Designing a minibinder for ribonuclease P protein component 4

The surface this binder covers lies on ribonuclease P protein component 4 from Archaeoglobaceae. It spans strands bearing hydrophobic side chains, an adjoining loop and helices with several charged residues. Every structure and effect on binding here is a model's prediction, presumably a reasonable guess, and none has been measured.

Target sequence: MAVKRDKALEKRIARERIDYLLNLADEVKFRDYELARRYVELAVRIAKKYRIRLKKKKLRFCRGCLHPYRHDKMRVRVSKGVVRITCLNCGHVRRFKLK

Starting binder, 93 residues: DLVEETVEFLEEILEKDEVSEEEIEKFIKKVKKVVESDEEAAKELIKKIIKALKKKSPNAKKIFKALFENFGALFYESLISTGELNLIKKLIQ

A model of the two together, with the target as the first chain:
């Protein structure tokens, strides 16, 4: 039995599932906002389970409430190369640099 | 077609040596009309604007800055959906 190869395969599958779920969340976010949140939540749980760093994928959703960003539920401002995003659903604010 | 007229106006002001603030304000008003009238047309317009701004123009940075001040959430959403967030760096820098 090749148990060691199964771990590497599982992590690769997990990365694919994370991407799939985040894309699905974006596809449904205007039709079913809470379902979209559940997809993001599942993607985050998979990332934690397999210790996968989300990196820039974190910029696709609110870290406070886990809803994917929607243009009508967020405010985006730029000042001195810093993007500031306010989630209008839960009030969470995040910032990231532009150079 | 309101989307196409707006894109044509953008292309005209991108080709100028130096765009005026009045021309930018007129463009912003045209974009606002599309955004207020039809959400699908707004998404289409934003994608076309991004495509047009990728072409080199001395006016692109100034125009994009004004667009982002007025429609930042729409631009962010469009750029994240296409994986092009790095364009914000290039256009605002």
């Amino acid at each position: 039995m090749a148990v060691k190869r199964d771990k590497a395969l599982e992590k690769r599958i997990a990365r694919e599932r994370i991407d799939y779920l985040l894309n699905l969340a974006d596809e449904v976010k205007f039709r079913d906002y809470e379902l979209a949140r559940r997809y993001v939540e599942l993607a985050v749980r998979i990332a934690k389970k397999y210790r996968i760093r989300l990196k820039k994928k974190k910029l696709r959703f609110c870290r406070g409430c886990l809803h994917p960003y929607r243009h009508d539920k967020m405010r985006v401002r730029v000042s001195k190369g810093v993007v500031r995003i306010t989630c209008l659903n839960c009030g969470h604010v995040r910032r990231f640099k532009l150079k | 077609d309101l989307v196409e007229e707006t894109v044509e106006f953008l292309e005209e002001i991108l080709e100028k040596d130096e765009v005026s603030e009045e021309e930018i304000e007129k463009f912003i008003k045209k974009v606002k009309k599309v955004v207020e009238s039809d959400e699908e047309a707004a998404k289409e317009l934003i994608k076309k604007i991004i495509k047009a701004l990728k072409k080199k123009s001395p006016n692109a940075k100034k125009i994009f800055k004004a667009l982002f001040e007025n429609f930042g959430a729409l631009f962010y959403e469009s750029l994240i959906s296409t994986g092009e967030l790095n364009l914000i760096k290039k256009l605002i820098q």

Substitutions always belong to the binder. Each step is made on the running best and compared with it, beginning with the starting binder. Because substitutions come in groups, no outcome can be pinned on just one.

Step 1. What does A52L+F68M+L74R do? Prediction: Affinity is higher, and this becomes the running best. In helix 4, M68 only grazes target V76 and V78, which F68 packs against, while R74 rests on target H71 as leucine does. L52, in helix 3, has no lasting target contact. These contacts leave the gain unexplained.

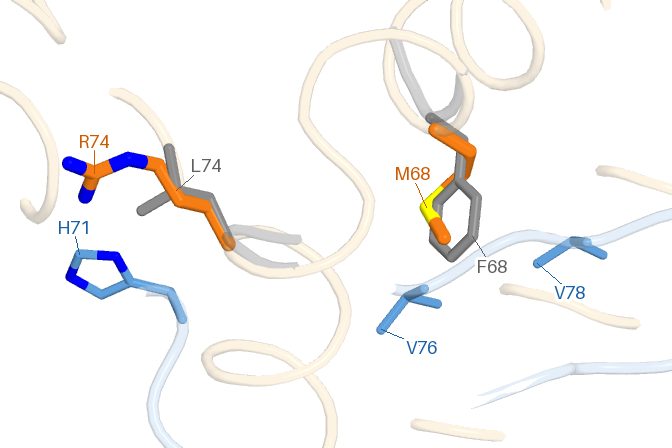
F68M+L74R near target H71, V76 and V78, with old side chains gray, new ones orange and target residues blue. In every panel, a dashed line is a polar contact in that particular model; the discussion ignores those that don't recur across predictions.

Step 2. How does K16M+S78V+I88L fare? Prediction: Affinity is about the same, so the running best stays. Binder positions 16, in a loop, and 78, in helix 4, make no regular target contact before or after. In helix 5, L88 keeps isoleucine's contact with target L98 but loses target V78. Binder N86 also loses its hydrogen bond to target K56, apparently at little net cost.

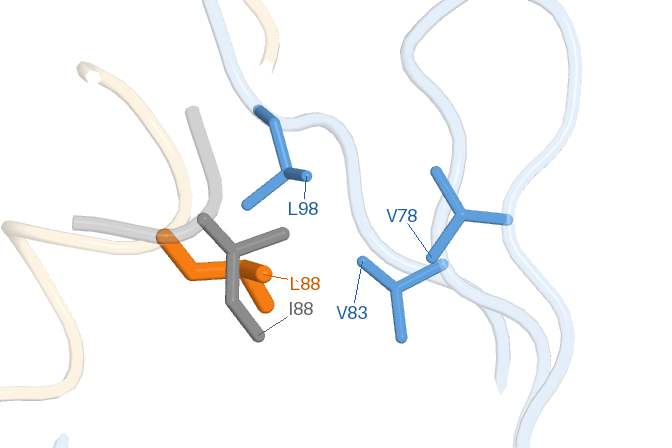
I88L beside target V78, V83 and L98.

Step 3. What follows from A73Q+Y76E+E77T? Prediction: Binding is greatly diminished, and the variant is dropped. No reliable pose emerges. All three sit in helix 4: A73 touches target H71 and M74, while Y76 hydrogen-bonds to the target's L59 backbone and packs against its Y69, M74, V76, I85 and F96. E77 forms a salt bridge with target K29 and a hydrogen bond to the target's H71 backbone. Putting charge in a hydrophobic patch while removing a salt bridge is plausibly costly.

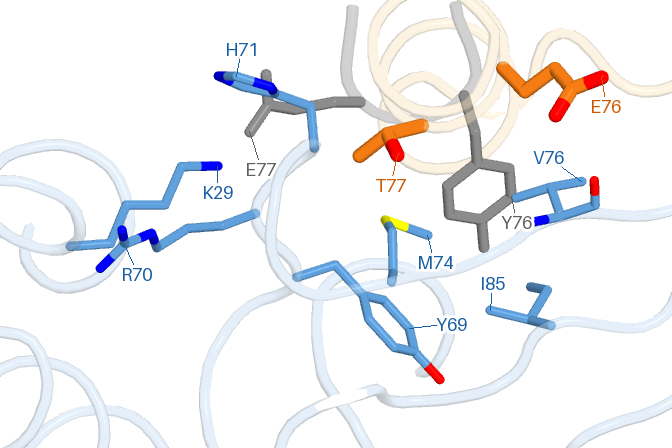
Y76E+E77T with target K29, Y69, H71, M74, V76 and I85.

Step 4. What about E39R+Y76L+I88T? Prediction: This is a much poorer binder and is set aside. L76 retains only target V76 and I85, and cannot supply tyrosine's side-chain hydrogen bond. R39, in helix 3, trades a hydrogen bond to target H71 for packing on target F30. T88 loses target V78, and binder N86 loses its hydrogen bond. The thinner packing at 76 is a likely contributor.

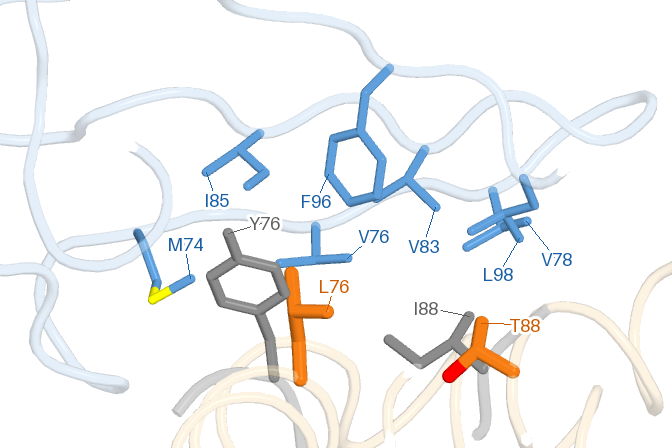
Y76L+I88T among target M74, V76, V78, I85, F96 and L98.

Step 5. How does K16E+A60S+R74L compare? Prediction: Affinity is far lower, so the running best stands. Neither binder position 16 nor 60, in helix 4, holds a target contact, and L74 still packs on target H71. Binder E77 loses its hydrogen bond to that histidine's backbone. However, the starting binder has both L74 and this bond, so leucine alone is a doubtful explanation.

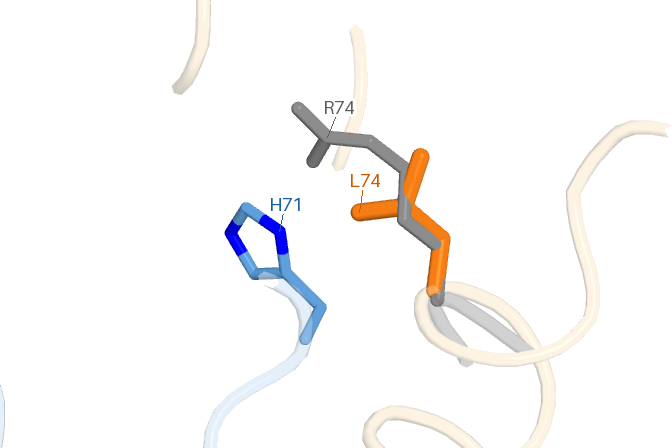
R74L next to target H71.

Step 6. What does E77N+I80D+L85A bring? Prediction: Binding is sharply diminished, and nothing is kept. The model cannot place the binder with confidence. Neutral asparagine cannot form the salt bridge to target K29. Aspartate adds charge where I80, in helix 4, packs on target L59 and R60, and alanine probably leaves a gap where L85, in helix 5, meets target L59 and L98.

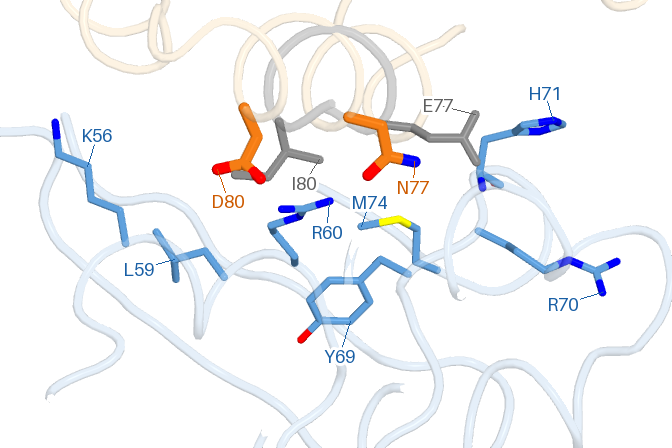
E77N+I80D near target L59, R60, R70 and H71.

Step 7. What happens with E77Y+I80L+K89W? Prediction: Affinity is much lower, and the variant is discarded. The binder shifts. Y77 lies against target K29, F30 and H71 without glutamate's salt bridge or hydrogen bond, and L80 moves from target L59 and R60 to Y69. In helix 5, W89 meets target K55, K56 and L59, whereas lysine hydrogen-bonds to the target's L98 backbone. New packing seems a poor trade for these polar links.

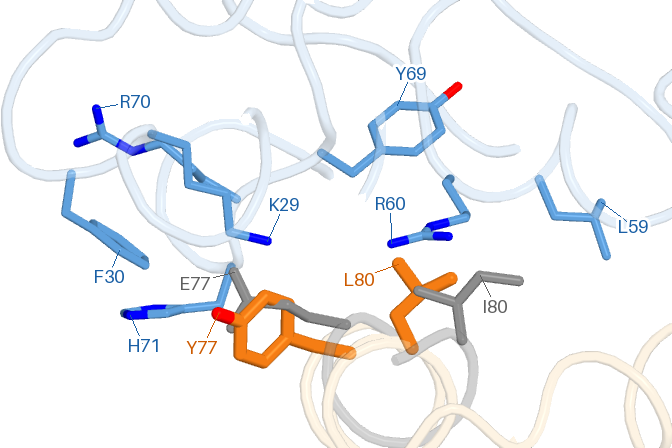
E77Y+I80L with target K29, F30, L59, R60, Y69 and H71.

Step 8. Where does E39M+A73Q+I88L lead? Prediction: It makes a far poorer binder and is not retained. The pose moves, with Q73 against target R75 and V76 instead of H71 and M74. M39 loses glutamate's hold on target H71, and L88 switches to target F96. Since step 2 tolerates I88L, suspicion falls on the lost hydrogen bond or crowding at 73.

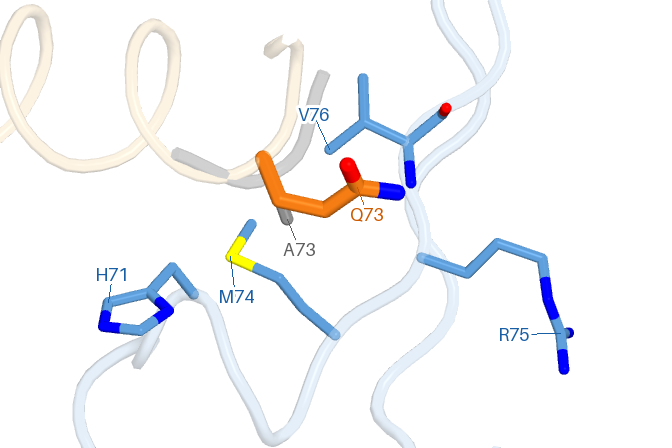
A73Q beside target H71, M74, R75 and V76.

Step 9. What is the effect of A73T+E77P+N86F? Prediction: Binding is strongly diminished, leaving the running best in place. No trustworthy pose is found. Proline removes the charge facing target K29 and may distort helix 4. Threonine adds bulk by target H71 and M74, and phenylalanine in helix 5 cannot reproduce asparagine's hydrogen bond to target K56.

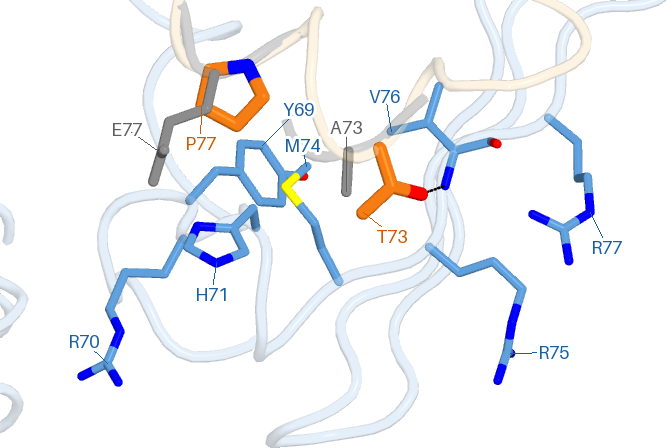
A73T+E77P near target R70, H71 and M74.

Step 10. What does D17E+N70E+I92L do? Prediction: It boosts binding and becomes the running best. In helix 5, L92 keeps isoleucine's contact with target V78 and also reaches target L98, while binder K89 gains packing on target F96. Binder positions 17, in a loop, and 70, in helix 4, remain without steady target contacts. Fuller hydrophobic coverage may account for the gain.

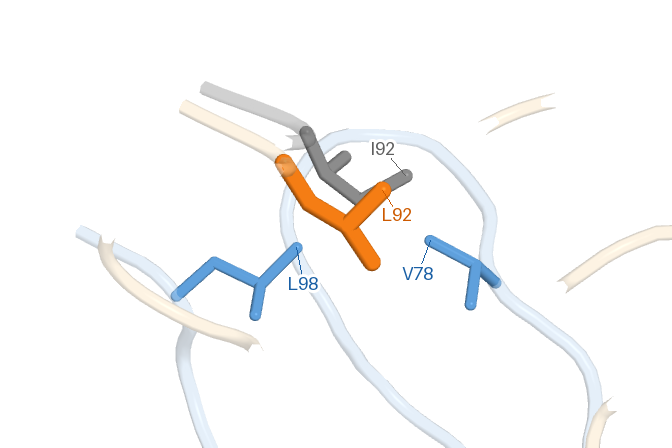
I92L with target V78 and L98.

Step 11. How does A73N+R74S+I80T fare? Prediction: Affinity is far lower, and the variant is dropped. Its pose is uncertain. Asparagine enlarges the small side chain facing target H71 and M74, serine may be too short to replace arginine against target H71, and threonine shortens the side chain on target R60. Disturbed packing around the histidine is one possible cause.

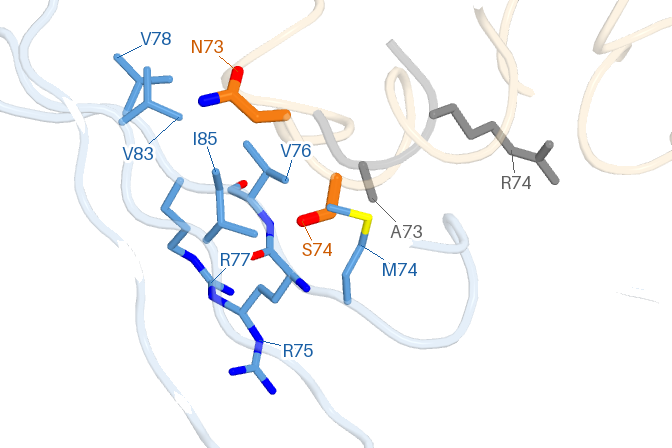
A73N+R74S overlaid on the earlier pose, near target M74, R75 and V76.

Step 12. What about E39F+R74S+E77I? Prediction: This much poorer binder is set aside. No dependable pose remains. All three original side chains contact target H71, and E77 also pairs with target K29. Hydrophobic replacements for the two glutamates cannot supply their hydrogen bonds or salt bridge, which probably matters on this polar patch.

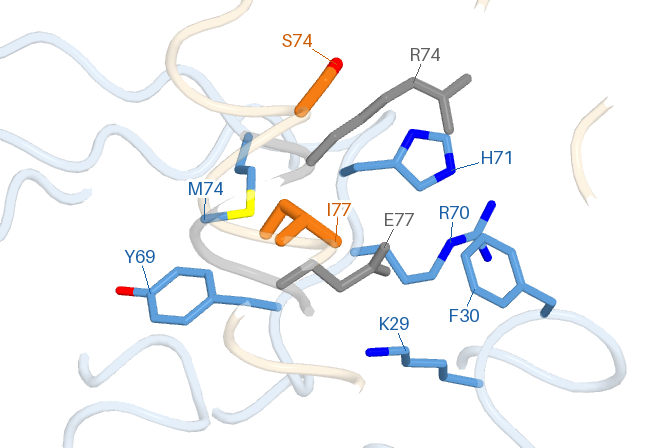
R74S+E77I overlaid on the earlier pose, with target K29, R70 and H71.

Step 13. What follows from A73F+Y76L+L92K? Prediction: Binding is greatly diminished, so the running best holds. The binder cannot be confidently positioned. Phenylalanine may crowd target H71 and M74, leucine lacks tyrosine's hydroxyl for the target's L59 backbone, and lysine brings charge to the hydrophobic site at target V78 and L98.

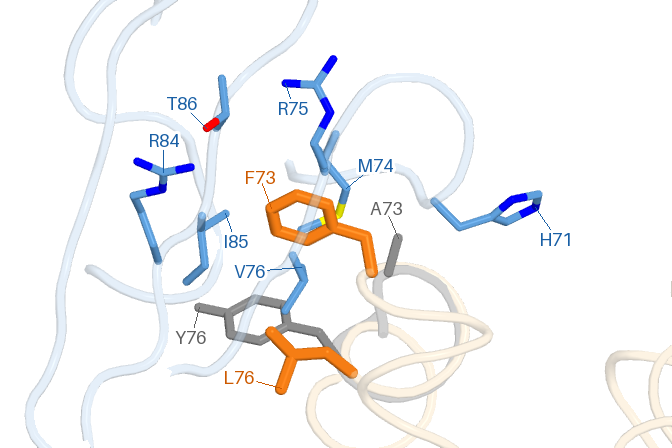
A73F+Y76L overlaid on the earlier pose, beside target H71, M74, V76 and I85.

Step 14. How does I80T+L85I+I88L compare? Prediction: This is a better binder and takes over as the running best. T80 touches target L59 as well as R60. Binder I85 extends leucine's contact with target L59 to K56 and F96, while L88 stays on target F96. The broader packing plausibly helps, and T80 looks less likely to be the cause of step 11's decline.

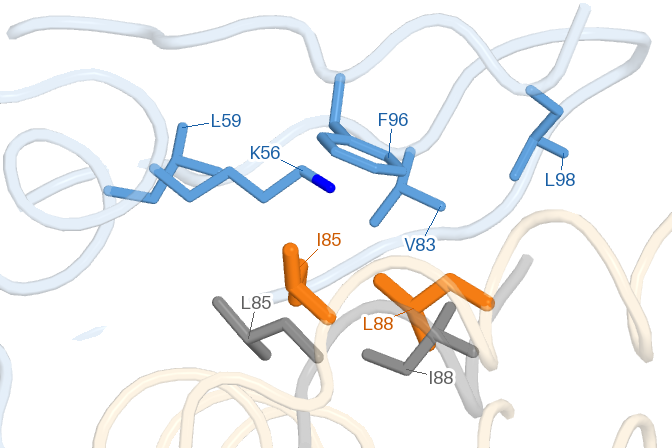
L85I+I88L among target K56, L59 and F96.

Step 15. What does F75L+T80I+K89R bring? Prediction: Affinity is essentially unchanged, and the running best stays. R89 keeps lysine's packing on target F96 and L98 and adds a hydrogen bond to the target's K97 backbone. I80 adds contact with target Y69, but binder I85 loses target K56. Binder position 75, in helix 4, has no lasting target contact either way. Gains and losses may cancel.

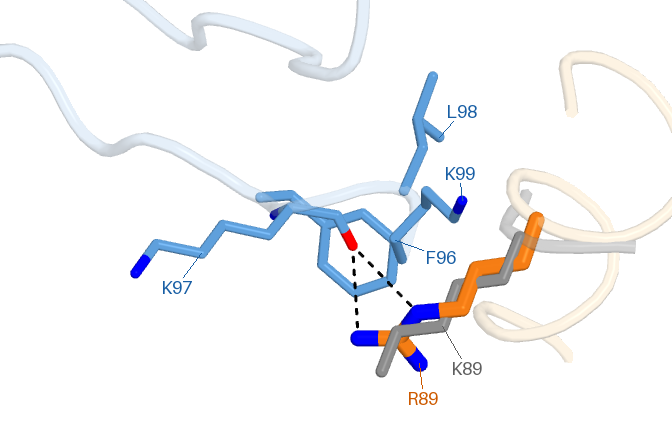
K89R beside target F96, K97 and L98.

Step 16. What happens with E77W+T80F+I85V? Prediction: Affinity is much lower, and the variant is discarded. The model finds no convincing pose. Tryptophan removes the salt bridge to target K29, phenylalanine may crowd target L59 and R60, and valine offers less surface to target K56, L59 and F96.

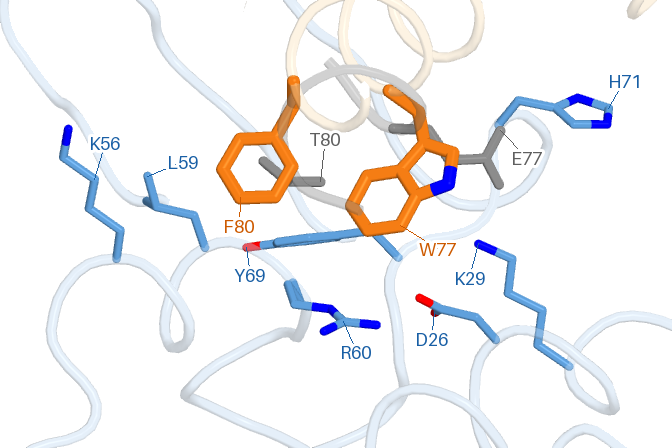
E77W+T80F near target K29, L59, R60 and H71.

The overall best comes from step 14 and carries the substitutions of steps 1, 10 and 14. It is a far better predicted binder than the start, with a confidently modelled interface.

Final binder: DLVEETVEFLEEILEKEEVSEEEIEKFIKKVKKVVESDEEAAKELIKKIIKLLKKKSPNAKKIFKALMEEFGARFYESLTSTGEINLLKKLLQ

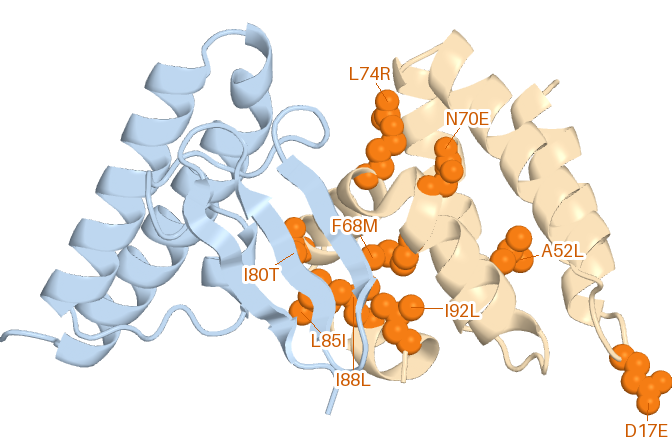
The final complex, with the target pale blue, the binder pale orange and side chains differing from the start as orange spheres.

What does this target want from a binder? In helix 4, the predictions favor a small alanine at 73 against target H71 and M74, tyrosine at 76 for hydrophobic packing and a hydrogen bond to the target's L59 backbone, and glutamate at 77 for target K29 and the H71 backbone. Arginine is favored at 74, against target H71, and either threonine or isoleucine suits 80, on target L59 and R60.

In helix 5, they favor medium-sized hydrophobic side chains, I85, L88 and L92, covering target L59, F96, V78 and L98, with lysine or arginine at 89 lying along target F96 and L98.

They argue against enlarging A73 or replacing Y76 or E77: every variant that does so has much lower predicted affinity, though always alongside other substitutions. More tentatively, avoid aspartate or phenylalanine at 80, smaller side chains at 85 and charge at 92.